Substitutions in a minibinder against a MarR family regulator

Target, a MarR family winged helix-turn-helix transcriptional regulator from Pseudomonadota: MSWAQYDILELLRLQGPMTPSLLGDRLGAARTGISKSLRVLKDLKLVEQMQGDGDRREQVTALTRQGRDFLARAATGRRDAAQCVMATLTAGEQAMFTELCEKVSAALTAHDAEQEASS

Starting binder, 70 residues in three helices: SEEREALRARVRALSKKVEEKKEKGEVSSEKMEIAEKLLWLMRGIFEENGDEPSLKLVSAMVPLIEKLLQ

Predicted complex (target, then binder):
Amino acid sequence: MSWAQYDILELLRLQGPMTPSLLGDRLGAARTGISKSLRVLKDLKLVEQMQGDGDRREQVTALTRQGRDFLARAATGRRDAAQCVMATLTAGEQAMFTELCEKVSAALTAHDAEQEASS
Amino acid sequence: SEEREALRARVRALSKKVEEKKEKGEVSSEKMEIAEKLLWLMRGIFEENGDEPSLKLVSAMVPLIEKLLQ
């Protein structure tokens, strides 16, 4: 399962059923990529399409029960693994890790800017 | 919260970039393995809770992972 497919499931869980057009708008993804991902998710029975409102007849995509269960299990597994890793660190070490990430990123950005200016 | 939703969008965009770079083969396999593991951890931390220290850590990890993709 790709992150693009996972993010569609997560968005549907958080915001409810929506059209493929709205999924693309909210995820910043092209309609062709959304359609490809939805085909895979539908084949896996994680989403279903339903009749939309009004005369337009644009179908809405919704989570199935299997989709909700899959998303819950995937999220729980990743959350538990992250807790395990972070539990090796004290609160002070976690705060230091955040600061070090910020410092390294800033230094690399400054270096890139200097290289660009010298070119 | 609005801050959490904005960060979620950044995390999603980064995840898409990691997958695009992997598909194109533009990053060494060693760097790609590290980027994918850090991304997986970062997303797990983000899903755990929305407390301020966790959101700050996730926000700090995003640009670091982006640099691995260069």

The site ran from target W3 and the charged D7, E10 and R78, across a largely nonpolar stretch including A82, V85, M86 and F97, to L108 and D112. Binder helix 1 lay at the W3 end, helix 2 spanned the middle, and helix 3 reached from F97 to D112. All structures and binding outcomes here were computed, not measured. The starting binder was the first reference, and substitutions were carried forward only when a design replaced the reference.

The first design changed I to T at position 45 and E to M at 47, in helix 2. I45 had rested on target M86, while E47 bonded to target Y6 and R78. The result was expected to be a much weaker binder. T45 shifted to target A81 and A82, and M47 found no lasting partner, suggesting that the lost salt bridge or nonpolar bulk mattered.

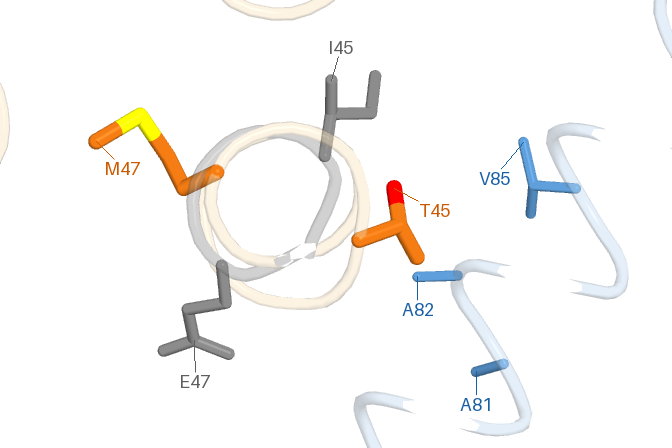
E to M at 47 and I to T at 45, with the old binder laid onto the new pose: old side chains gray, new ones orange, and target A81, A82 and V85 blue. Here and below, any dashes link polar atoms that lie close in one sampled model; the description keeps to bonds found in a majority of the models.

Next came E to V at position 19, A to W at 60 and K to N at 67. E19 had held target S2 and W3, A60 touched target E102, and K67 paired with target D112. A much weaker binder was expected. It could not be placed reliably, so contacts offered no explanation.

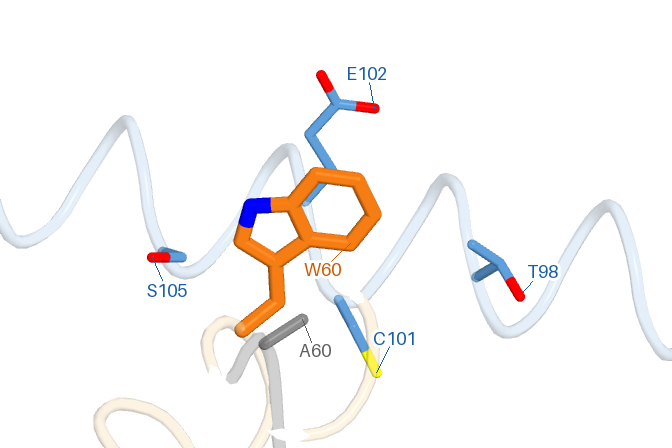
A to W at 60, with target T98, C101, E102 and S105.

R to A at position 8, I to E at 45 and E to K at 47 replaced partners of target E10, M86 and R78, respectively. This design was expected to bind far more weakly, and its placement was uncertain. A charge beside M86, or lysine facing R78, may have been unfavorable.

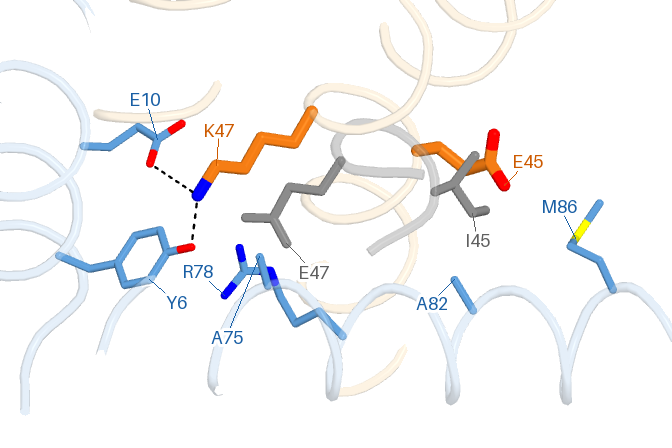
E to K at 47 and I to E at 45, with target Y6, R78 and M86.

Helix 2 then received G to A at position 44, E to A at 47 and E to N at 48. G44 had grazed target R78, R79 and A82, E47 paired with R78, and E48 met target R79 and Q83. The expectation was a much weaker binder. No dependable structure emerged to separate the effects.

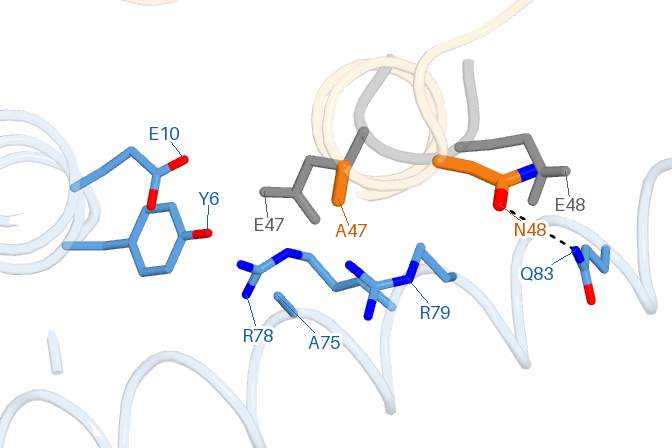
E to A at 47 and E to N at 48, with target Y6, R78, R79 and Q83.

E to R at position 47 and P to M at 63 altered the partners of target R78 and S105. Binding was expected to be far weaker. The binder's position was unresolved, though repulsion between the arginines was plausible.

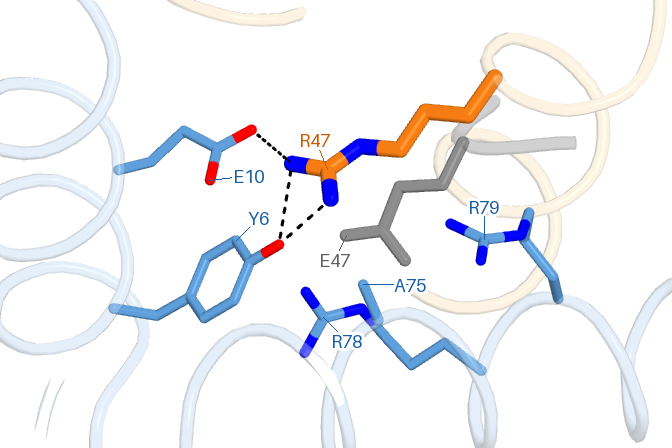
E to R at 47, with target Y6, E10 and R78.

Another design combined E to D at position 19, R to Q at 43 and E to T at 47. E19 had bonded to the target W3 backbone, R43 to target D7 and E10, and E47 to target R78. It was expected to be a much weaker binder. Without a trustworthy structure, the loss of salt bridges remained only a possible cause.

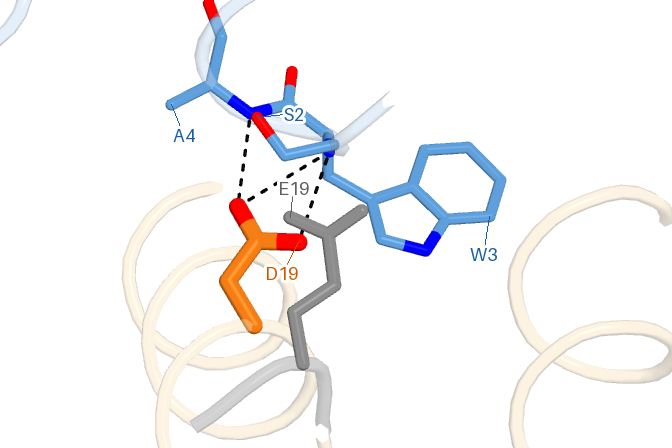
E to D at 19, with target S2, W3 and A4.

N to Y at position 49 changed a loop residue with no stable target contact. This design was expected to be a stronger binder and became the reference. Y49 lay against target A82, Q83 and M86, so its ring probably helped by covering surface that asparagine had left unused.

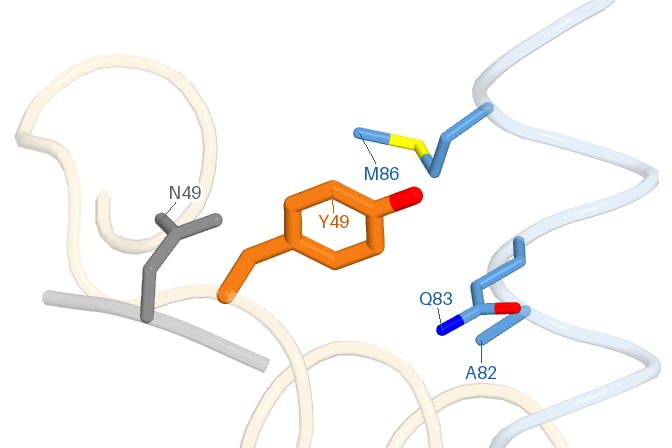
N to Y at 49, with target A82, Q83 and M86.

R to N at position 43 came with S to H at 54. R43 had touched target W3, D7 and E10, while S54 skimmed target M86 and Q94. A far weaker binder was expected. N43 kept only W3, and a hydrogen bond from H54 to Q94 apparently could not replace the salt bridges.

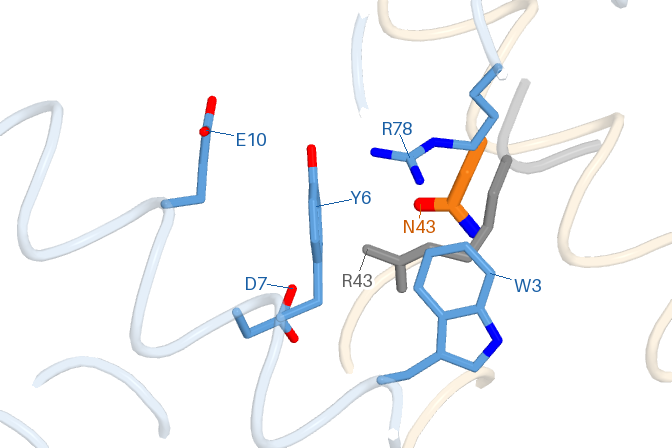
R to N at 43, with target W3, D7 and E10.

The next substitutions were L to E at position 39, P to D at 53 and Q to N at 70. L39 had leaned on target W3, P53 made a backbone hydrogen bond to target Q94, and Q70 brushed target D112. The design was expected to be a weaker binder. E39 bonded to W3, but binder E19 lost its own bond there and D53 hardly reached Q94, perhaps a poor exchange overall.

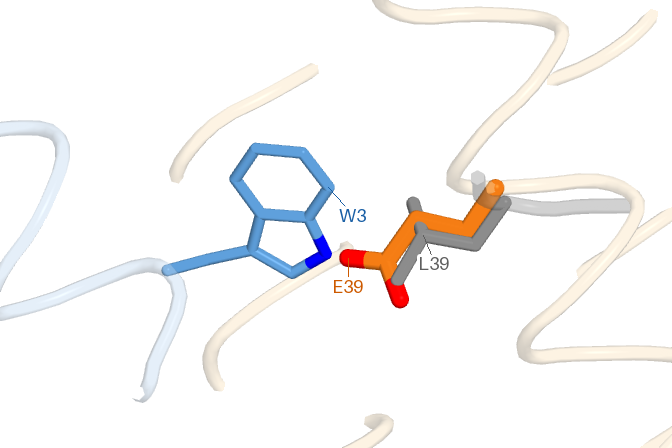
L to E at 39, with target W3.

E to L at position 19 and L to M at 64 replaced one residue on target S2 and W3 and another on target C101 and V104. Weaker binding was expected. M64 preserved its contacts while L19 kept none, pointing to leucine's inability to accept a side-chain hydrogen bond from the target backbone.

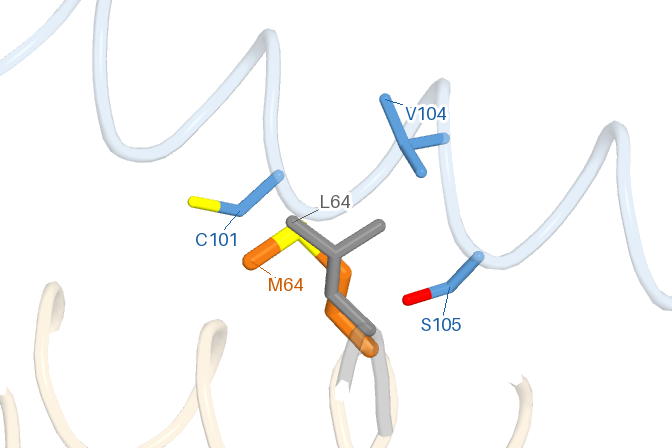
L to M at 64, with target C101, V104 and S105.

E to D at position 19 was then paired with W to Y at 40. E19 had held target S2 and W3, and W40 sat among target W3, G77, R78 and A81. Expected to be a stronger binder, this became the reference. Both residues kept their partners and added hydrogen bonds to the target backbone, D19 at A4 and Y40 at G77 and R78. The shorter acid, the new hydroxyl or both may have helped.

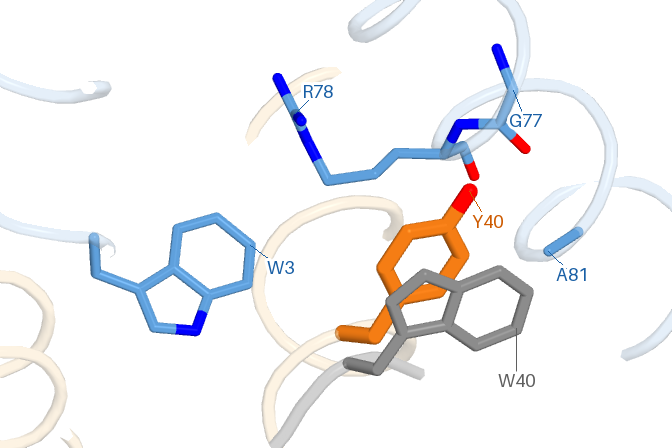
W to Y at 40, with target W3, G77, R78 and A81.

S to V at position 15 and L to W at 39 changed neighbors of target W3, and Q to R at 70 changed a residue just reaching target D112. The design was expected to bind more weakly. V15 added target A4, W39 stayed on W3 and R70 paired with D112, but binder R12 and E48 lost packing. The larger side chains may have disturbed the fit.

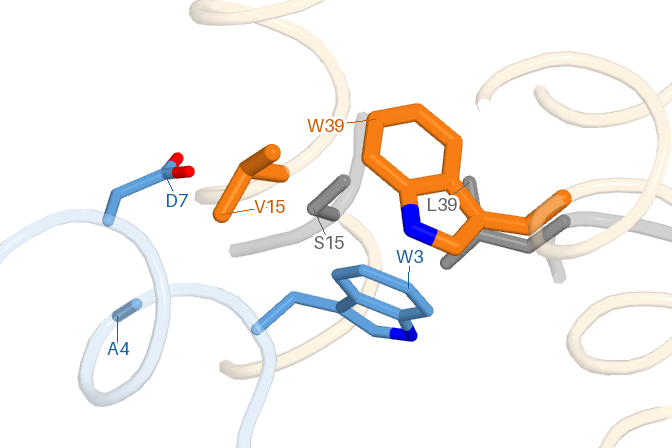
S to V at 15 and L to W at 39, with target W3, A4 and D7.

E to I at position 47 and Y to M at 49 replaced the partner of target R78 and the ring on target A82 and M86. A much weaker binder was expected. M49 still covered that patch, but I47 made no steady contact. Binder E48 took over R78 and binder Y40 lost some packing, suggesting that E47 had helped seat helix 2.

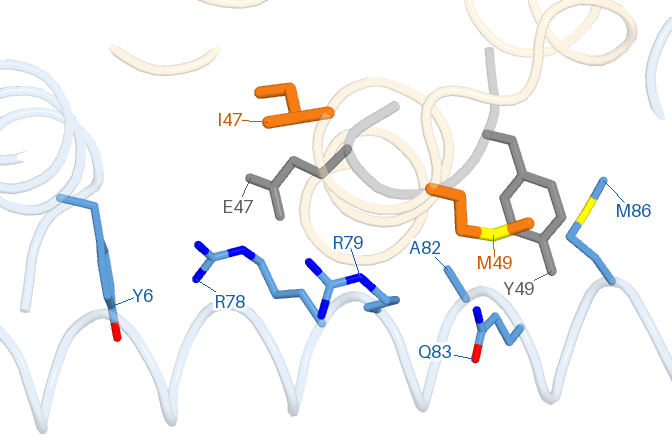
Y to M at 49 and E to I at 47, with target R78, A82, Q83 and M86.

R to E at positions 12 and 43 accompanied L to M at 57. Both arginines had contacted target D7, and L57 lay on target M86, F97 and T98. This was expected to be a far weaker binder. E12 disengaged, E43 retained only target W3, and M57 traded T98 for target Q94. Placing acids near D7 was the likeliest problem.

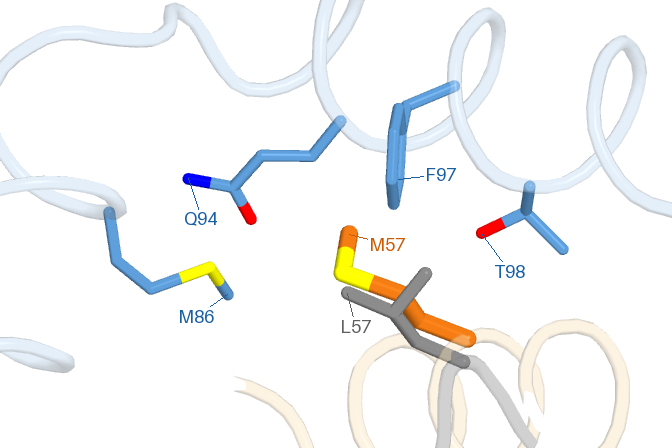
L to M at 57, with target M86, Q94, F97 and T98.

R to E at position 12 was also tried with L to V at 57, replacing the contacts at target D7 and L27 and around target F97. The expectation was a weaker binder. E12 again lacked a partner and the shorter V57 reached only F97, so both charge and reach may have contributed.

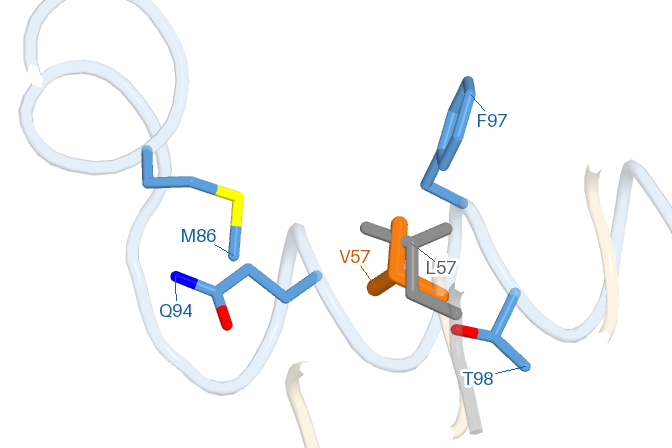
L to V at 57, with target M86, Q94, F97 and T98.

Then came K to I at positions 16 and 67, with S to L at 54. K16 and S54 had only grazed the target, whereas K67 lay on target L108 and bonded to target T109 and D112. Much weaker binding was expected. I16 and L54 stayed marginal and I67 kept only L108, which suggested that the polar bonds of K67 mattered.

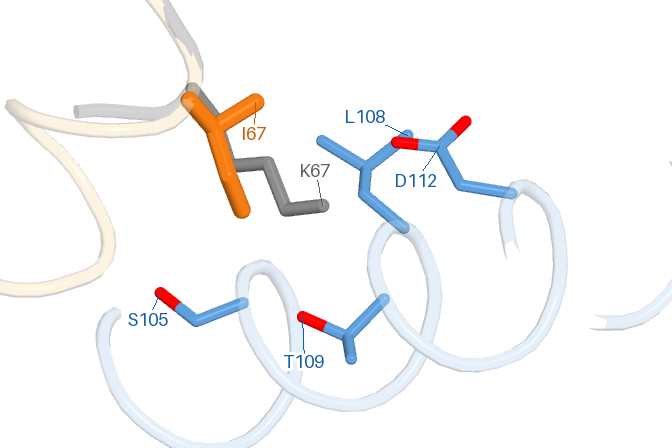
K to I at 67, with target L108, T109 and D112.

R to I at position 43, S to W at 54 and K to L at 67 replaced the salt-bridge partners of target D7 and D112 and a serine near target M86. The design was expected to be a much weaker binder. I43 met target W3 and R78, W54 settled on target M86 and Q94, and L67 scarcely reached target L108. Added packing seemingly could not offset the missing charge pairs.

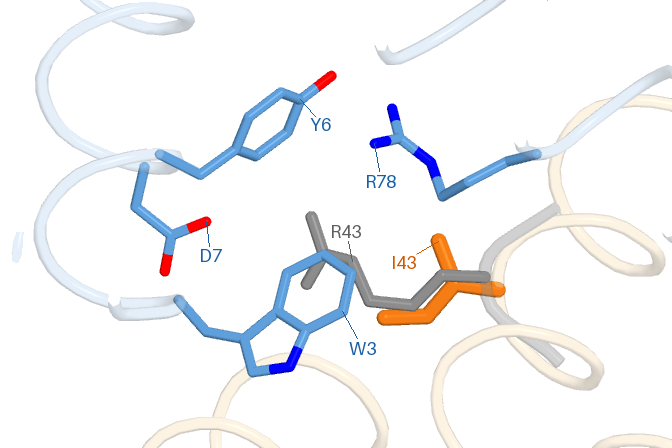
R to I at 43, with target W3, Y6, D7 and R78.

R to K at position 12 was combined with M to A at 42 and L to M at 57. R12 had touched target D7 and L27, M42 had no regular partner, and L57 lay on target M86, F97 and T98. A stronger binder was expected, and it became the reference. K12 formed a salt bridge with D7, A42 stayed out of contact, M57 met target M86, Q94 and F97, and binder M61 also reached F97. The charge pair or the repacking may have helped, but no substitution was isolated.

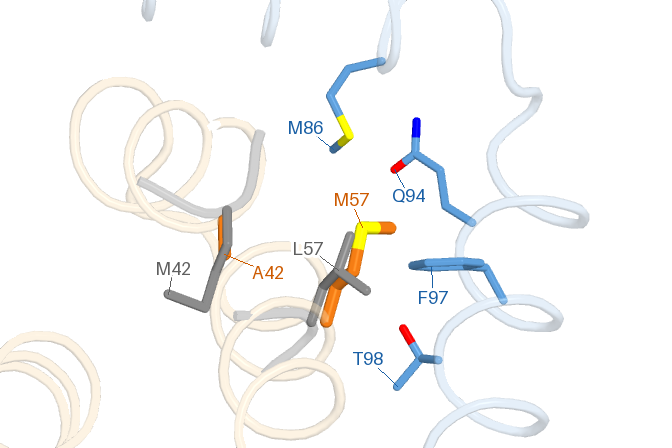
L to M at 57 and M to A at 42, with target M86, Q94, F97 and T98.

That design was the best overall, expected to be a much stronger binder than the start. It carried K12, D19, Y40, A42, Y49 and M57: SEEREALRARVKALSKKVDEKKEKGEVSSEKMEIAEKLLYLARGIFEEYGDEPSLKMVSAMVPLIEKLLQ

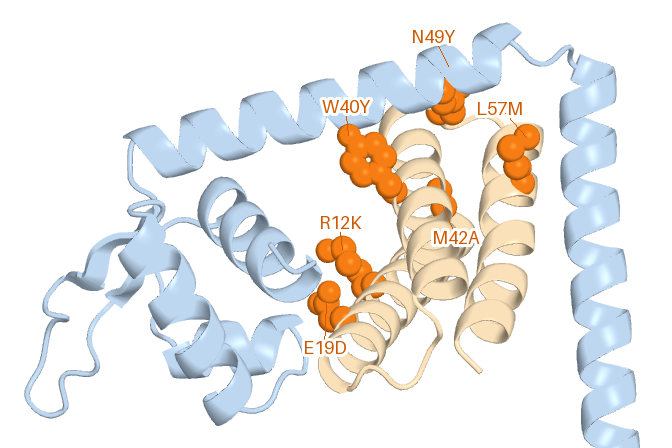
The final complex, with the target pale blue, the binder pale orange and side chains that differ from the start as orange spheres.

The predictions favored a nonpolar center held by matched charges. On the binder, that meant positive side chains at 12 and 43 facing target D7, glutamate at 47 facing target R78, and lysine at 67 facing target D112. Around target W3, they favored a short acid at 19 together with tyrosine at 40, both bonding to backbone. Binder I45, Y49, M57 and M61 covered target M86 and F97, and only the ring at 49 was tested alone. Although the evidence came from combined substitutions, the predictions argued against neutralizing or reversing those charges, making 19 nonpolar, making 45 polar or shortening 57, even when contacts were gained elsewhere.